Editing a nanobody against an archaeal nucleotidyltransferase domain protein

Our target is a nucleotidyltransferase domain-containing protein from Candidatus Woesearchaeota archaeon.

Here is its sequence: MEGAIANANTEKNRVLQKLPGFVRKVVEDIKKNEKVVAIILFGSWTKGRVTPLSDIDLAVIIKEPDPKTEAEIGSMCSRMIDISLFHKLPVYIQHSILKDGIVLYLKKEDEDFYKEVVLKVIRNYLEMEWIYRKRLKEVFG

And here is the starting nanobody, numbered straight along the chain: EVQLVESGGGLVQAGESLRLSCAASGSIRDYEYMGWYRQPPGKQREGVAAISSDGTAEYAESVKGRFAISKANAKNTVYLQMNSLRPEDTAVYYCKVFEYMDSYWGQGTQVTVSS

Computed backbone of the complex, before any changes:
């Protein structure tokens, strides 16, 4: 367990070093919105399956979301960057992002809120696991 | 803020049927699942049935084939038809809505199945 965690951190550092500069610009633009709590990289980039054609998937955690904020953040996507509003994703995706994603930004004054989001998602995932288990059995069975 | 109100619980004999209803008092536009959980006496709360926003239903193995979940005209109401009831179905039944990050529980309704 300890060795696997150390290896995962080394892989995340390698991924962070490979991120194009335009991703950092988009992250800085998203951070300007005061309601943004965290920005998390997920998808192919976190799994080492990166090609020149790979899209960059960013999940954005927002405090007290409203339609104006959601539209503003969602409009910051581009041809190579997909932006997902974390609170609008299915629970199994939220869980995967928090488990395997790379946190690019976390607002210091919102760390307690972020921890509460993590706990909420874990609780919801465990409560819904019986649903997801049946769906996986249906697909593979 | 969403409030869930369950109704339809009661005392029935084994083999009989019962229909539970759950009405939401607020607007639920973007839910992932609505469903039913139950807590038998002295046991942990467990999932019973869930229906997605697109109408796909899932059931616990212990109730599959006997219970049917459905939703009514508005997306805010869900039903649980419970057929061929058994004493082991005795529990407090709770409605739950998964609105992605947020979830809401009802107050519960007692179902008692006598042998």
């Amino acid at each position: 367990m300890e060795g696997a965690i150390a290896n995962a951190n080394t892989e995340k550092n390698r991924v962070l070093q490979k991120l194009p500069g335009f991703v950092r610009k988009v992250v800085e633009d998203i951070k300007k919105n005061e309601k943004v709590v965290a920005i998390i990289l997920f998808g192919s980039w976190t799994k080492g399956r990166v090609t020149p054609l790979s899209d960059i998937d960013l999940a954005v955690i927002i405090k007290e979301p409203d339609p104006k904020t959601e539209a503003e953040i969602g409009s910051m996507c581009s041809r190579m960057i997909d932006i997902s509003l974390f609170h609008k994703l299915p629970v199994y995706i939220q869980h995967s992002i928090l488990k395997d994603g790379i946190v690019l930004y976390l607002k210091k004054e919102d760390e307690d809120f972020y921890k509460e989001v993590v706990l909420k998602v874990i609780r919801n995932y465990l409560e819904m696991e019986w649903i997801y288990r049946k769906r996986l059995k249906e697909v593979f069975g | 803020e969403v409030q869930l109100v369950e109704s339809g619980g009661g005392l029935v004999q084994a083999g009989e049927s019962l229909r539970l209803s759950c009405a939401a008092s607020g607007s639920i536009r973007d839910y992932e699942y609505m469903g039913w959980y139950r807590q038998p006496p002295g046991k942990q709360r467990e999932g019973v049935a869930a229906i997605s926003s697109d109408g796909t239903a899932e059931y616990a193995e212990s109730v599959k084939g006997r219970f049917a979940i459905s939703k009514a005209n508005a997306k805010n109401t869900v039903y649980l038809q419970m057929n061929s009831l058994r004493p082991e179905d005795t529990a407090v039944y709770y409605c739950k809505v998964f609105e992605y990050m947020d979830s809401y529980w009802g107050q519960g309704t007692q179902v008692t199945v006598s042998s």

Every structure and outcome here is a model's prediction, plausible but never checked by experiment.

Our first candidate, the binder with Y33N/T56S/Y100T, is predicted to bind much less avidly than the starting design. In CDR1, Y33 lies against the target's M128 and I131 and hydrogen-bonds to its R135, which T56 only grazes. In CDR3, Y100 rests on the target's H87 and K88. With both rings replaced by small polar groups, the model finds no reliable placement. The starting sequence remains our working design.

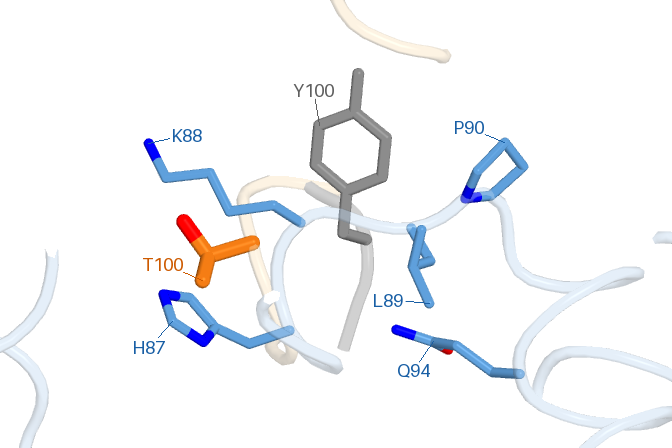
Y100T laid onto the earlier pose near target H87, K88 and P90, with the old side chain gray, the new one orange and target residues blue. Throughout, dashed lines are the polar contacts of just the one model drawn; the text goes by what most predictions agree on, which may be fewer bonds.

The D30H/Y59D/Y100W variant shows essentially unchanged predicted binding. Tryptophan covers the target's H87 and K88 as tyrosine does, while H30 makes no lasting contact. The binder's D59 gains a salt bridge to target K134, and its M101 a backbone hydrogen bond to target H87. These bring no net benefit, so we leave the edits behind.

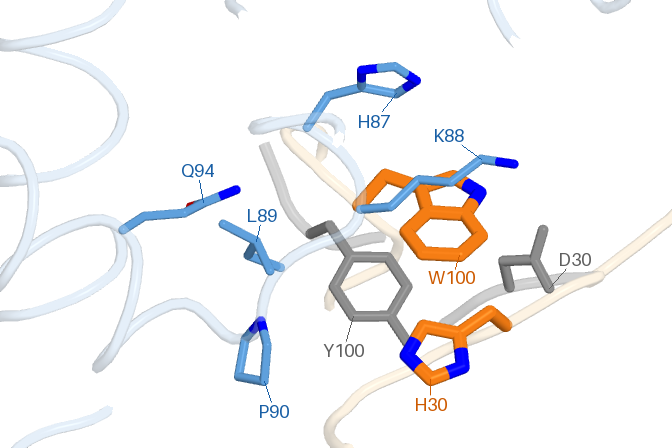
Y100W and D30H, with target H87, K88 and P90.

Under K96Y, predicted affinity goes down. The binder's K96, at the base of CDR3, forms a salt bridge with target E127. Tyrosine is bulky and uncharged, and this candidate has no dependable pose, which suggests that the charge pair helps anchor the nanobody.

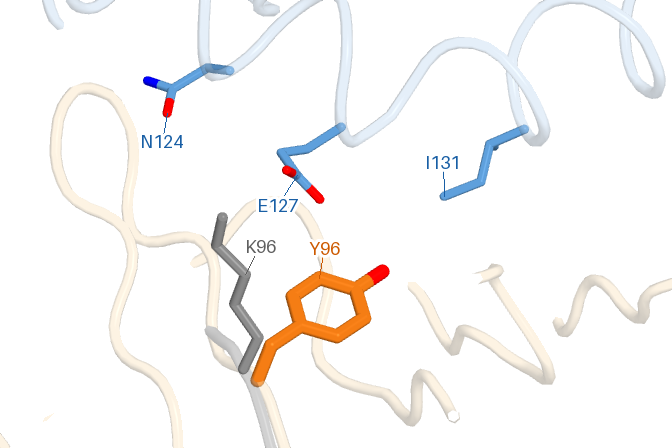
K96Y beside target N124, E127 and I131.

With S52D, binding is expected to stay about level with the working design. In CDR2, the serine just brushes target R135, whereas aspartate forms a salt bridge with it. Perhaps the cost of pulling both charges away from water cancels their attraction. We keep serine.

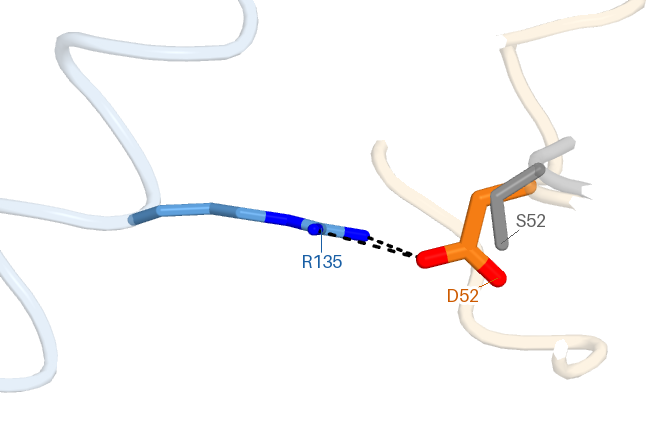
S52D beside target R135.

With T56S/M101L, modelled binding comes out stronger than for the working design. Leucine keeps methionine's contacts with target H87 and V117 and its backbone hydrogen bond to N124, while trading F86 for K120. The backbone of the binder's Y100 now bonds to that asparagine too. Since S56 makes no lasting contact, the less flexible leucine is the likelier contributor, though we cannot separate the two. Both edits enter the working design.

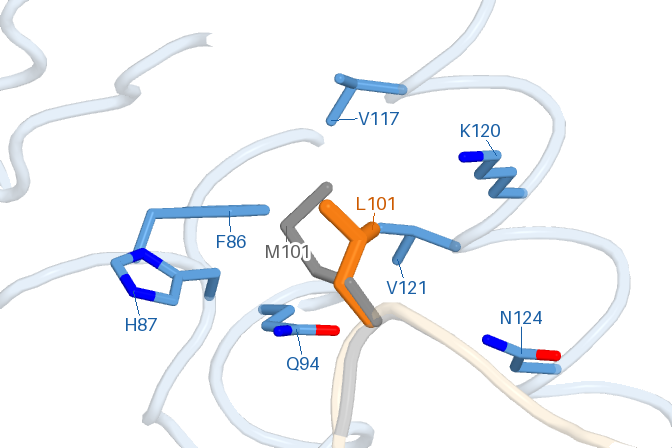
M101L among target F86, H87, V117, K120 and N124.

Once F98G/Y100A is in the sequence, predicted affinity is far lower. In the working design, F98 lies across the target's N124, E127 and M128, and Y100 covers the target from H87 to P90. Removing both rings leaves no trustworthy pose, possibly through lost packing and a looser CDR3.

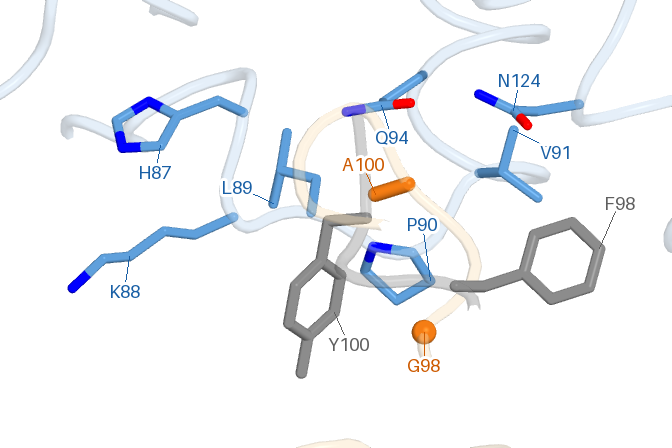
Y100A and F98G, with target H87, K88, P90 and N124.

The binder with A50P/Y59L/E99F is expected to bind much less avidly than the working design. A50 sits against target W130 and I131, whereas proline meets I131 and R135 in a different binding orientation. Binder position 59 loses its backbone hydrogen bond to target K134, and position 99 has no persistent contact either way. Proline may distort the strand leading into CDR2, but it is not tested alone.

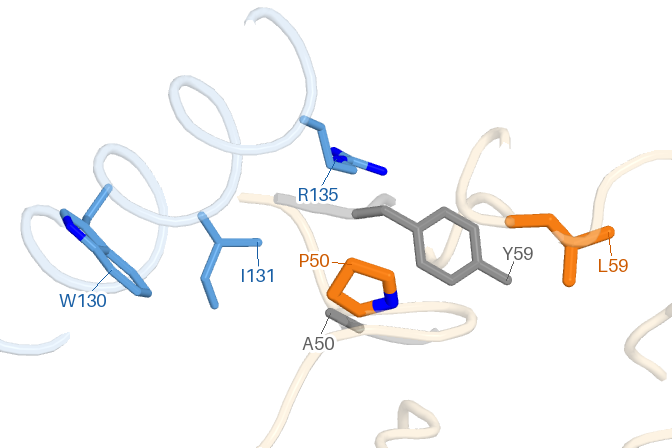
A50P and Y59L, with target W130, I131 and R135.

The E58S/Y100L variant shows sharply reduced binding in the model. S58 still touches target I131 but no longer reaches K134. L100 retains only target H87, giving up K88, L89, P90 and the backbone hydrogen bond to N124. Both CDR2 and CDR3 lose contact, so either edit could be responsible.

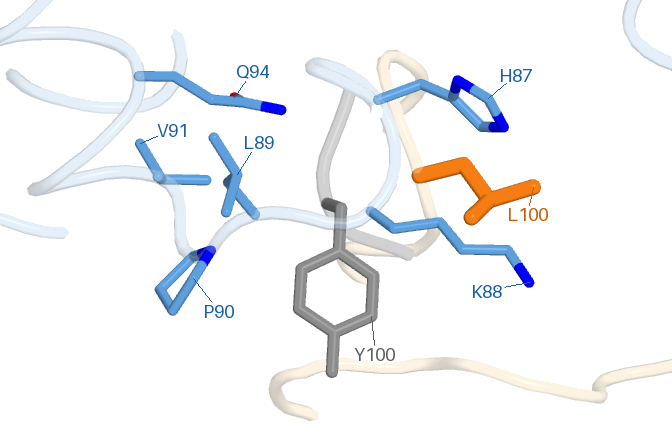
Y100L beside target H87, K88, L89 and P90.

Under A50L/E58D/E99N, computed affinity holds roughly steady. L50 adds contact with target M128, D58 pairs with target R135, and the N99 backbone bonds to target N124. But the nanobody shifts, and its E32 loses its hold on target P90 and M128 and its hydrogen bond to V91. Gains and losses appear to balance, and the working design stays as it is.

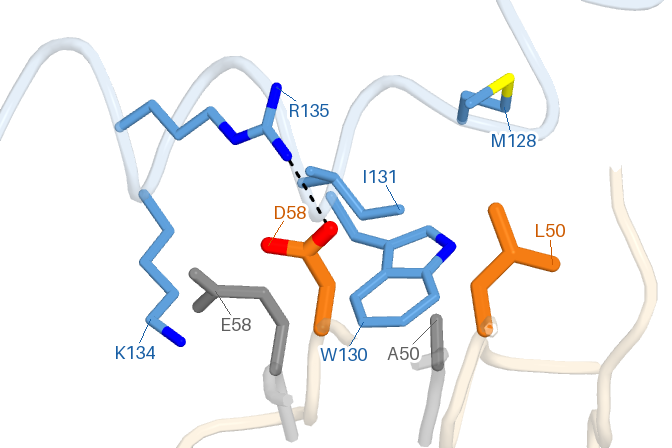
E58D and A50L, with target M128, W130, I131 and R135.

Turning to F98I, we expect binding to stay about level with the working design. Isoleucine keeps contact with target N124 and M128 but lets go of E127, and the binder's Y100 comes off target P90. So the aromatic ring at 98 seems dispensable, although we do not carry this edit forward.

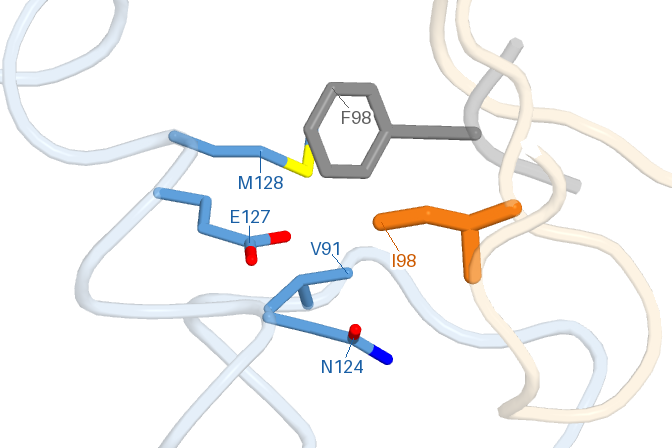
F98I among target V91, N124, E127 and M128.

With D30N/L101N, predicted binding comes out far weaker than for the working design. There, D30 forms a salt bridge with target K88, and L101 nestles against target H87, V117 and K120. One asparagine removes a charge, and the other puts a polar amide in a largely nonpolar spot. Either may explain why this candidate has no convincing placement.

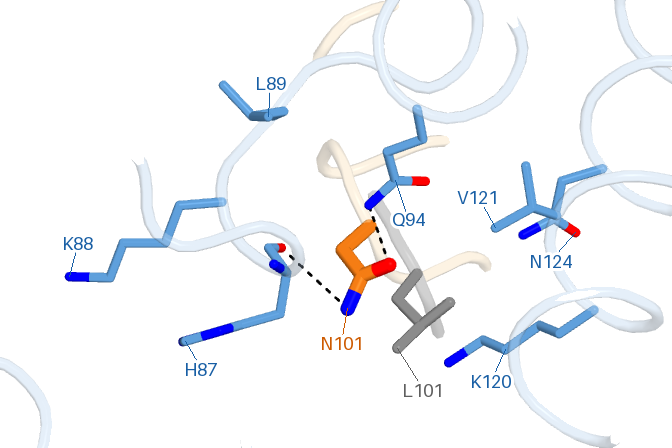
L101N among target H87, K120, V121 and N124.

Once F98Q is in the sequence, predicted affinity is higher. Glutamine stays against target N124 and M128 and exchanges E127 for V91. A slimmer, polar side chain may suit these mixed surroundings. Yet hydrogen bonds disappear, from the binder's Y33 to target R135 and from its Y100 and S103 to target N124, so the contacts do not really explain the gain. Q98 joins the working design.

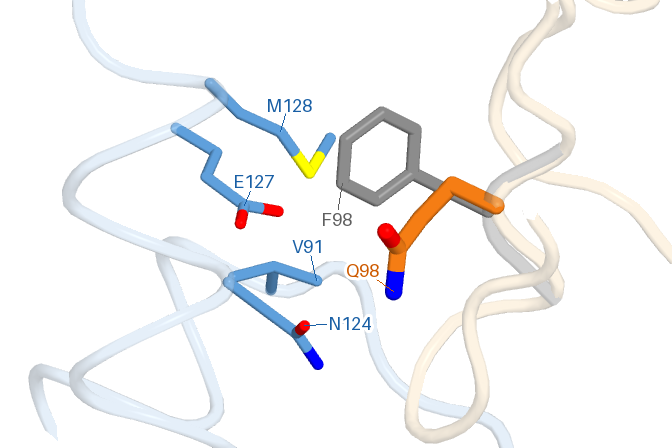
F98Q among target V91, N124, E127 and M128.

The binder with S52L/Y100G/L101I is predicted to bind more avidly than the working design. L52 reaches target I131 and R135, where serine has no stable contact, and the binder's S56 now bonds to that arginine. G100 only skims the surface that tyrosine covered. At 101, leucine by this stage leans only on target H87, while isoleucine adds Q94, K120, V121 and a backbone-to-backbone hydrogen bond with H87. Glycine may let its neighbour settle deeper, though no single edit can take the credit. We carry all three forward.

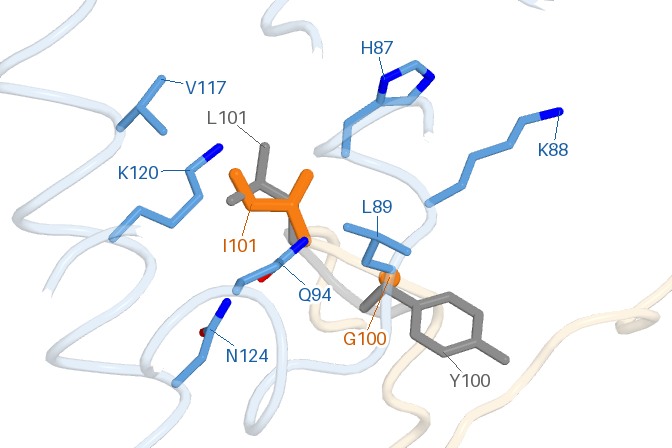
L101I and Y100G, with target H87, Q94, K120 and N124.

The K96R variant shows reduced predicted binding. Arginine preserves the salt bridge to target E127, and even adds a hydrogen bond to N124 and contact with M128. However, the binder's I101 loses target H87 and V121. The larger side chain seems to gain locally at the expense of the rest of CDR3, and we keep lysine.

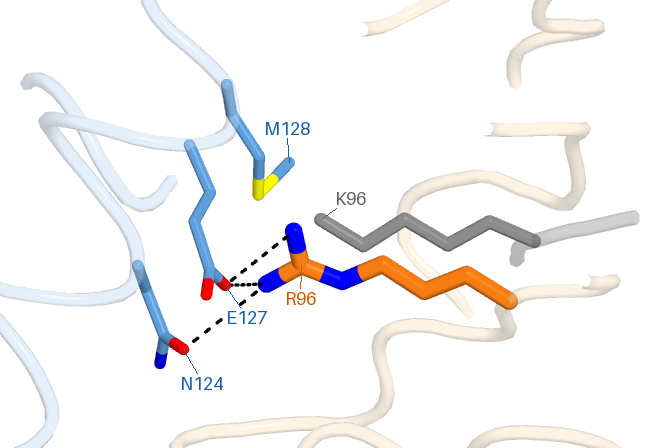
K96R beside target N124, E127 and M128.

Under L52F/G100M, modelled affinity goes down steeply. F52 keeps target I131 but trades R135 for M128. The binder's Y33 and A50 both come away from target I131, and its S56 loses the bond to R135, while M100 rests only on target H87. The ring may crowd its neighbours, or methionine may restrict CDR3.

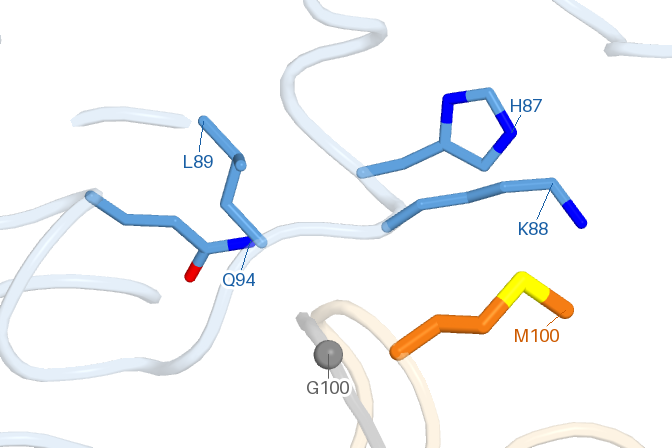
G100M beside target H87, K88, L89 and Q94.

The best design overall therefore carries S52L/T56S/F98Q/Y100G/M101I. It has a confidently modelled interface and is predicted to bind far better than the starting nanobody.

Here is its sequence: EVQLVESGGGLVQAGESLRLSCAASGSIRDYEYMGWYRQPPGKQREGVAAILSDGSAEYAESVKGRFAISKANAKNTVYLQMNSLRPEDTAVYYCKVQEGIDSYWGQGTQVTVSS

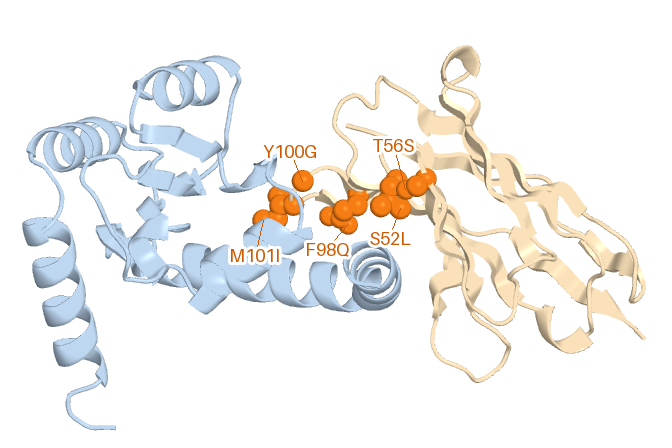
The whole final complex, with the target pale blue, the binder pale orange and side chains that differ from the start as orange spheres.

So what does this target want from a binder? The predictions favor close nonpolar cover over its helical residues M128, W130 and I131, supplied by the binder's Y33, framework Y37, A50 and L52. Polar contacts surround that patch: binder E32 bonds to the backbone of target V91, D54 and S56 engage target R135, and E61 pairs with target K134.

In CDR3, they favor lysine at 96, facing target E127, over tyrosine or arginine, and glutamine over phenylalanine at 98. Single edits support both choices. Combined edits point, less certainly, to a branched hydrophobic residue at 101, lying against target H87 and K120 with its backbone bonded to N124. Position 100 accepts a large aromatic, or glycine in the company of L52 and I101.

The predictions argue against stripping out two contacting aromatic rings at once. They also cast doubt on proline at 50, phenylalanine at 52, leucine or methionine at 100 and asparagine at 101, each seen only alongside other edits. And they give no automatic reward for another salt bridge or hydrogen bond, so judge each new contact together with what happens to its neighbours.